# Mutating a nanobody against a Maritimibacter DUF6869 protein

The target was a DUF6869 domain-containing protein from Maritimibacter.

Target sequence: MTAIDRHFIADALGVTDDSLPEGDLPLDRFGARYLDFLRATYETEAFDAHPDYWTDLLLEALIQRKPGLAFDAICAVLAACDDPEDLEIVAAGPLQELMDSHGTDLLTEIDGRANRAPRFRLALSMLWAEGGGPAMLKARIRAVAAEPEAVDNDDLPPAVGLT

Starting nanobody, numbered sequentially along the chain: QVQLQESGGGLVQAGGSLRLSCAASGRLFRIYRIGWFRQAPGTEREFVAAITWRTGGTYYADSVKGRFTISIDKAKNTVYLQMNSLKPEDTAVYYCAAFLGANPYSDRTYWGQGTQVTVSS

Co-folded model of the target and the binder:
């Protein structure tokens, strides 16, 4: 299981290694915690008062400095989703941010994940077509995303292939 | 619920400038985009510009790139559209919208009432 290096976490959060629990942070644990944070805060201004605000700071640092690991972390968030609303907020938020800033560097990862993960294909379909990045990236995403008609019920595709 | 109030529309000569404001009230949607659409008589509503609340990332329709600038003042919960080098073709009712996901016409989209911009030749 992929994990976030403890030293990277300490650096990203501006704390010492000794102030953190022992060991690296597994991506599935991170993903569940971040989703809870996002659900609680996406409609509020008080997001920085939430006790799990550190997950947002950490994901931002991953997107900036370790985009390959950020891709895997966001897939772990997608795997934790329970319903289409969860998927929409993850797609509109961190997935869109990663694609806008690093999508051209992640084409192999996008293709591979889309090939094996129906939930990932659905998440890609929820990205905004006018989003950032070159036209080639947008065309590539559109080519592998789920068809619009596939989003017609309250159930998500299985999480298979995401992690 | 988000409520949106546009202001700043009016009549301006071609080549002139105008600044639209969209004040949001109620809950702020951190991951939502806030932006502008416009509709001229006999046409469909078209995208103009948007900004992502969280990141400040901006998006523009090709027809307005280089002429229009969108910005956000988070302290005032207000989005601005600075429109420069205006053309008669920019004449329309401009709508502020707050939207999530790929479809701005979904039930989750909040629309303002619109403000008229008229560009005379």

Every structure and outcome described here was computed, and none was measured.

## 1. Ala50Arg + Tyr59Trp

In CDR2, Ala50 grazed the target's Trp128, while Tyr59 hydrogen-bonded to target Asp100 and lay against Trp128, Glu130 and Gly131. The mutant scored below the starting design, which remained the reference. Arg50 formed a salt bridge with Asp100, but Trp59 moved toward Gly132 and Gly133 and the pose shifted. Together, the two larger side chains may have crowded this patch.

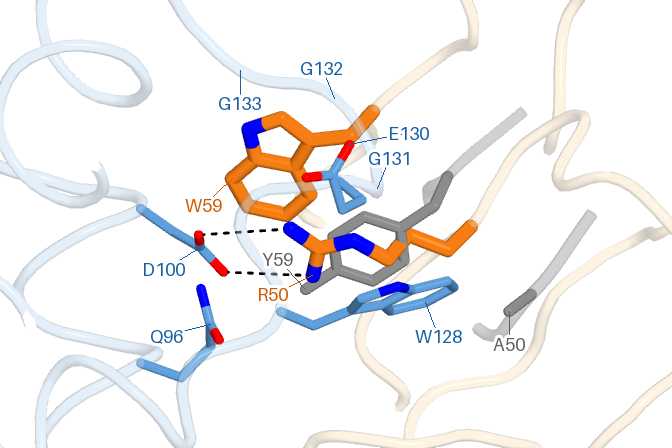
Ala50Arg + Tyr59Trp near target Asp100 and Trp128, with old side chains gray, new ones orange and target residues blue. The close-ups each come from a single predicted structure, whose polar contacts are dashed; only those that persist from model to model count as bonds in the text.

## 2. Leu100Ile

Leu100 in CDR3 rested on the target's Ala92. Its isomer made no real difference to the ranking and was not kept. Ile100 leaned on target Tyr42 instead, apparently trading one hydrophobic contact for another.

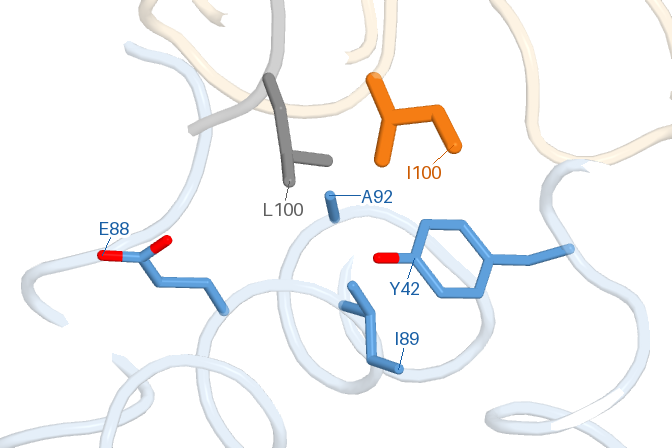
Leu100Ile with target Tyr42 and Ala92.

## 3. Tyr59Val

This time Tyr59 changed alone, putting at stake its hydrogen bond to target Asp100 and its contacts around Trp128. The mutant scored level with the reference, which stayed. Val59 still touched Trp128 and Gly131, suggesting that the ring and its hydrogen bond were dispensable.

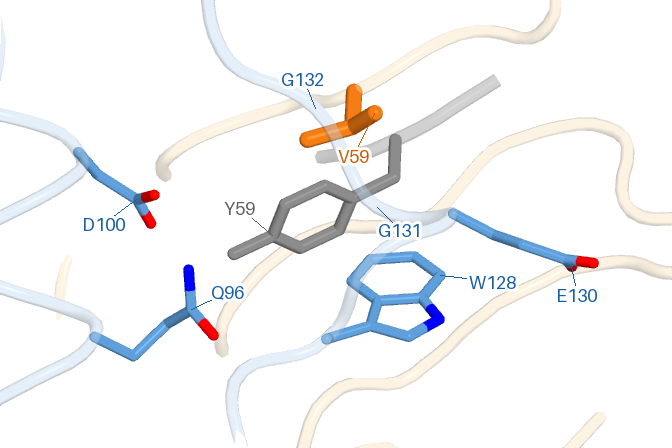
Tyr59Val with target Asp100, Trp128 and Gly131.

## 4. Ala102Ile

Ala102 in CDR3 sat against the target's Met126. With isoleucine there, the nanobody was a poorer predicted binder, and alanine was retained. Ile102 met Trp128 instead of Met126, so the branched side chain probably could not fit where the methyl had.

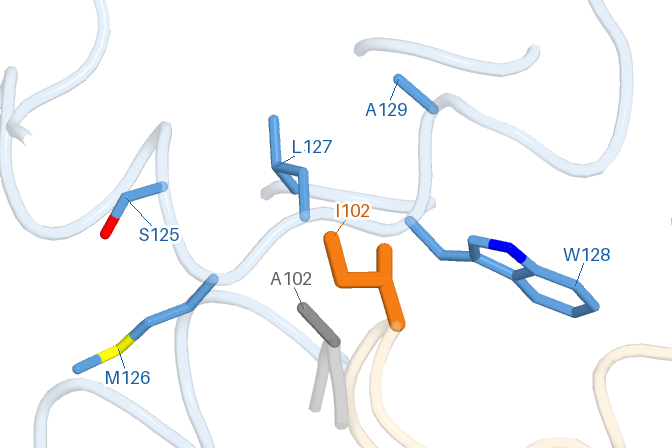
Ala102Ile with target Met126 and Trp128.

## 5. Thr55Val

Thr55 in CDR2 lay against the target's Glu97. Replacing its hydroxyl with a methyl left the ranking essentially unchanged, and threonine stayed. Val55 only brushed Glu97, so that contact seemed to contribute little.

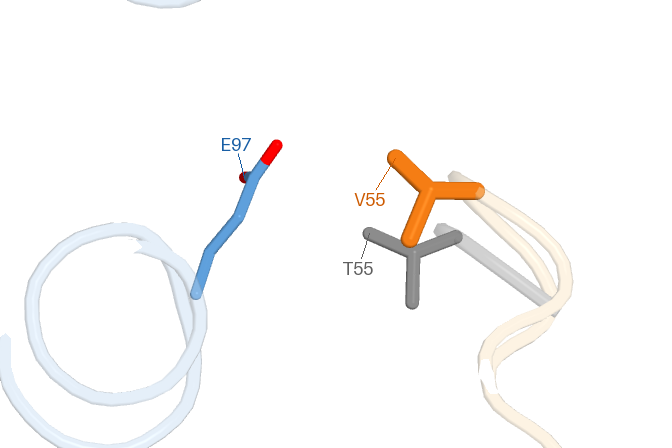
Thr55Val beside target Glu97.

## 6. Arg108Thr

Arg108 in CDR3 made salt bridges with the target's Glu85 and Glu88. The mutant ranked alongside the reference and was set aside. Thr108 had no consistent contact with the target, implying that those bridges added little, as is common for ion pairs exposed to water.

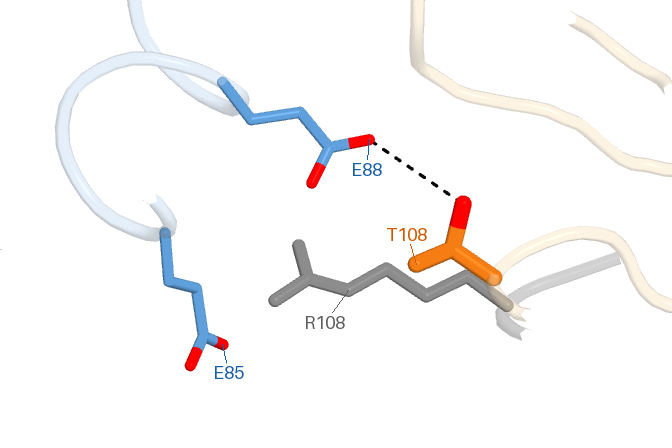
Arg108Thr with target Glu85 and Glu88.

## 7. Leu28Asn + Tyr59Ser

Leu28 in CDR1 skimmed the target's loop from Tyr42 to Thr44, and Tyr59 still bridged target Asp100 and the Trp128 loop. This pair scored above the reference and replaced it.

Asn28 hydrogen-bonded to the target backbone at Thr41, Tyr42 and Thr44, and the nanobody's Arg27, Tyr32 and Tyr110 gained contacts with target Glu43. Ser59 hydrogen-bonded to Trp128 and the backbone of Glu130. Short polar side chains plausibly suited the available backbone of both loops, but neither mutation was tested alone, so the credit cannot be divided.

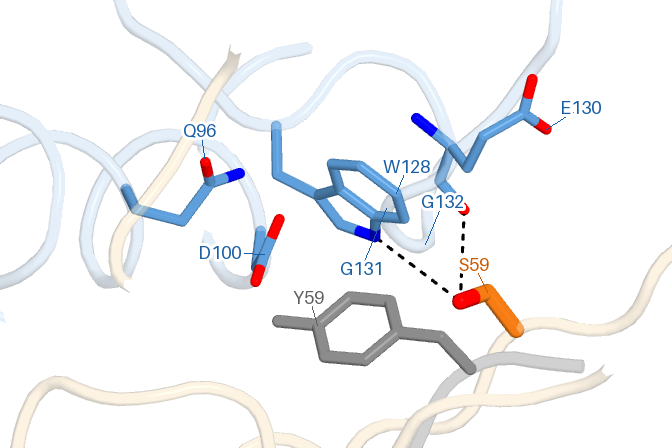
Tyr59Ser with target Asp100, Trp128 and Glu130.

## 8. Arg27Glu

Arg27 in CDR1 now formed a salt bridge with the target's Glu43. Reversing the charge gave a poorer predicted binder, so arginine stayed. Glu27 still touched Glu43, but without the bridge, and it was probably repelled by this acidic loop, which also carries Glu45.

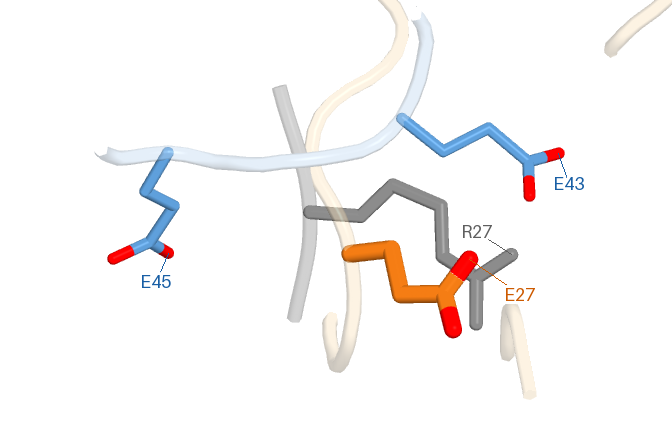
Arg27Glu with target Glu43 and Glu45.

## 9. Phe99Gln

Phe99 in CDR3 lay against the target's Trp128. The glutamine mutant ranked far worse and was discarded. Its pose was too uncertain for contacts to be read, but a flexible polar amide was presumably a poor substitute for an aromatic ring beside the indole.

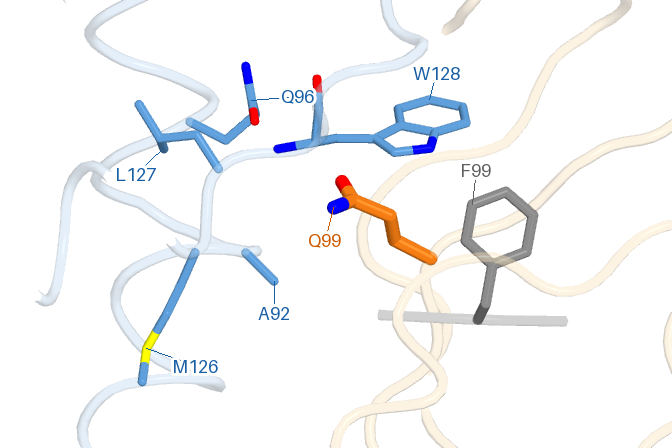
Phe99Gln near target Met126 and Trp128.

## 10. Gly57Ser

Gly57 in CDR2 had no persistent partner on the target. Serine ranked better, and this mutant became the reference. Ser57 came only fleetingly against target Asp100 and Gly132, too little to explain the gain. Replacing glycine may have steadied the loop.

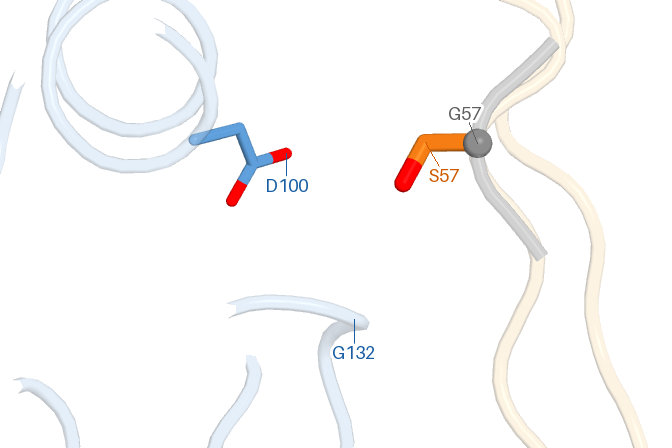
Gly57Ser with target Asp100 and Gly132.

## 11. Thr52His

Thr52, also in CDR2, did not reliably reach the target. The histidine mutant was a better predicted binder and was carried forward.

His52 hydrogen-bonded to the backbone of target Ala92. Nearby, the nanobody's Thr55 gained a hydrogen bond to target Asp100, Ser57 settled against that same aspartate, and Tyr60 made a backbone hydrogen bond with target Gly131. CDR1 lost some contacts with target Tyr42 and Glu43, but the longer side chain seemed to seat CDR2 well enough to outweigh this.

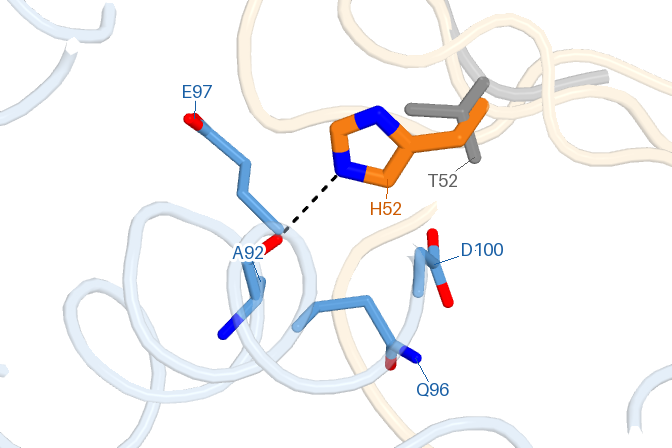
Thr52His with target Ala92, Gln96 and Asp100.

## 12. Ile31His

Ile31 in CDR1 nestled among the target's Tyr42, Ile89 and Gly93. The mutant scored below the reference and was dropped. His31 kept Ile89 and Gly93 but lost Tyr42, while the nanobody's Arg27 left target Glu43 and Asn28 lost its hydrogen bond to target Thr44. A polar ring likely fitted this hydrophobic patch poorly and disturbed the loop.

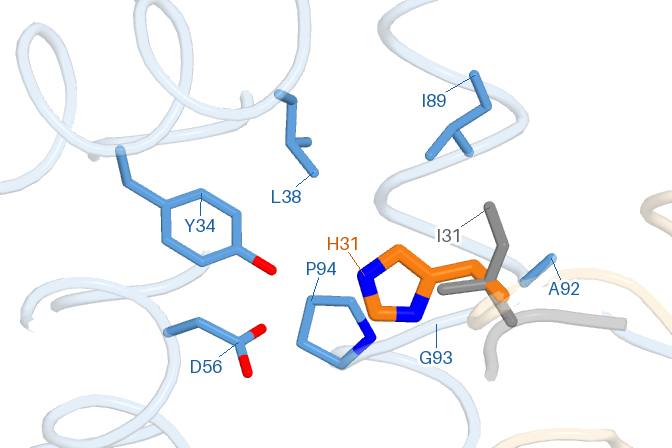
Ile31His with target Leu38, Ile89 and Gly93.

## 13. Gly101Val

Gly101 in CDR3 lay in light contact with the target's Ala92, Met126 and Trp128. Valine scored far below the reference, so glycine remained. Val101 touched target Glu88, while the flanking Leu100 and Ala102 lost their contacts with target Glu88 and Met126, respectively. The loop probably needed either the space or the backbone freedom that glycine provides.

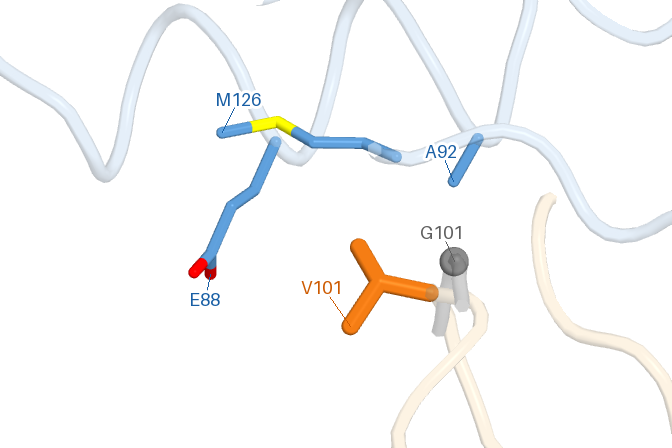
Gly101Val with target Glu88, Ala92 and Met126.

## 14. Thr58Ile

Thr58 in CDR2 made only glancing contact with the target's Gly132. The ranking hardly moved, and the reference stood. Ile58 remained marginal, near Gly131 and Gly132, and the hydrogen bond to target Asp100 passed from the nanobody's Thr55 to Ser57, apparently an even exchange.

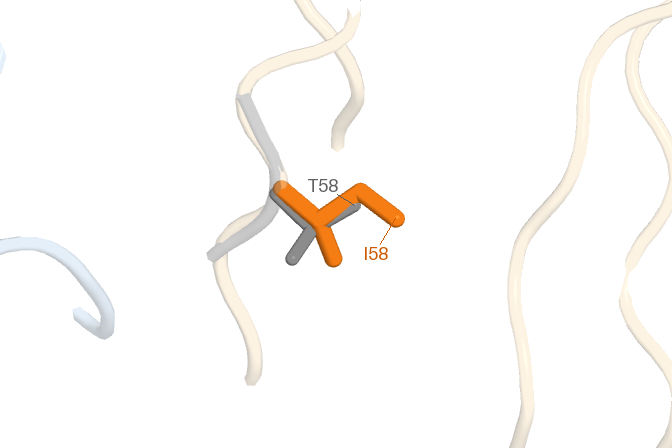
Thr58Ile, with no target residue close enough to be drawn.

## 15. Thr55Ser

By now Thr55 touched the target's Glu97 and Asp100 and hydrogen-bonded to the latter. Serine ranked better and gave the new reference. Ser55 preserved those contacts, and His52 gained one with target Gln96, although Leu100 lost target Glu88. Valine had earlier kept the branched shape without benefit, so shedding the methyl while keeping the hydroxyl may have let CDR2 fit more closely.

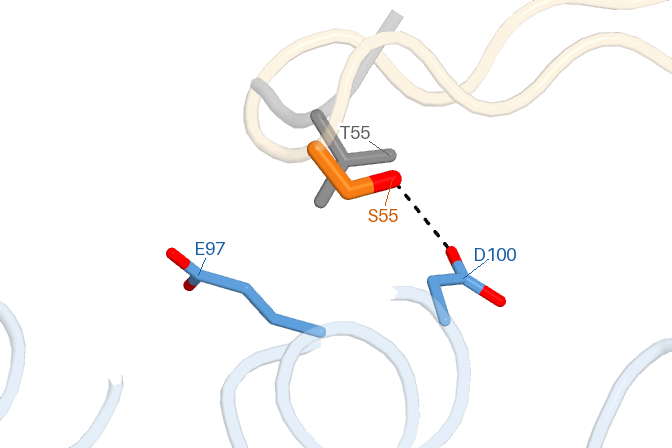
Thr55Ser with target Glu97 and Asp100.

## 16. Arg33Asn

Arg33 in CDR1 formed a salt bridge with the target's Asp100 and lay along Trp128. The mutant scored about even with the reference and was not adopted. Asn33 lost the bridge but still touched Trp128, suggesting that the charge was not essential here.

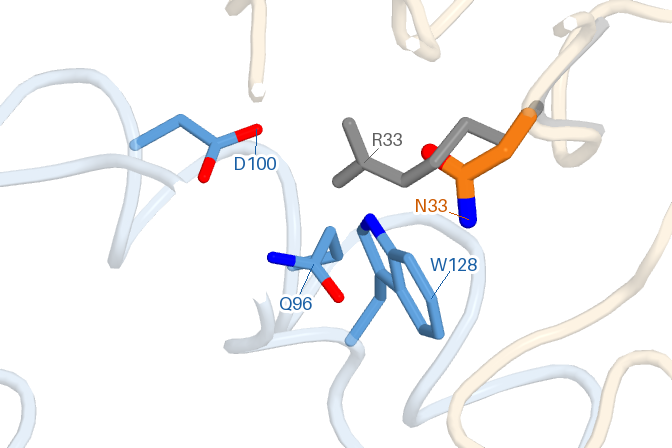
Arg33Asn with target Asp100 and Trp128.

## The best design and what the target favors

The best design was mutant 15, carrying Leu28Asn + Thr52His + Thr55Ser + Gly57Ser + Tyr59Ser. It ranked far better than the start, and its interface was predicted with confidence.

Final sequence: QVQLQESGGGLVQAGGSLRLSCAASGRNFRIYRIGWFRQAPGTEREFVAAIHWRSGSTSYADSVKGRFTISIDKAKNTVYLQMNSLKPEDTAVYYCAAFLGANPYSDRTYWGQGTQVTVSS

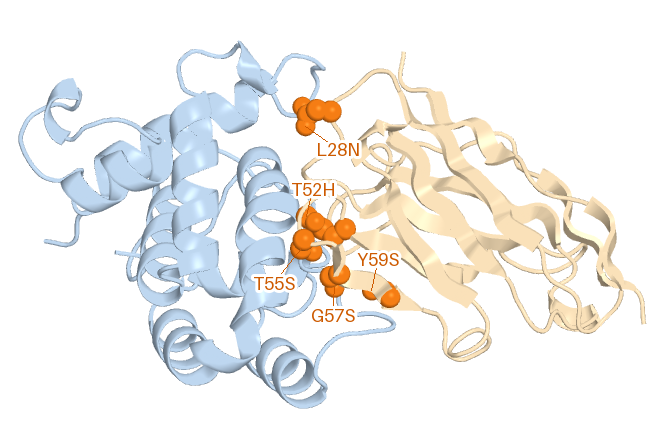
The final complex, with the target pale blue, the nanobody pale orange and side chains that differ from the start as orange spheres.

The predictions favored a hydrophobic center, with the nanobody's aromatic Phe99 against target Trp128 and its aliphatic Ile31 against target Tyr42, Ile89 and Gly93. In CDR3, they preferred Gly101 and Ala102 to stay small near target Met126, while position 100 accepted leucine or isoleucine.

Around that center, they favored compact hydrogen-bonding side chains: His52 for the backbone of target Ala92, Ser55 and Ser57 beside target Asp100, and, as a pair, Asn28 and Ser59 for the Thr41–Thr44 stretch and the Trp128 loop.

Although the target surface was acidic, the salt bridges from Arg33 and Arg108 could each be removed at little predicted cost. Those from Arg30 and Arg54 to target Asp56 went untested. The predictions argued against an acid at position 27, polar replacements at 31 or 99, branched side chains at 101 or 102, and enlarging 50 and 59 together.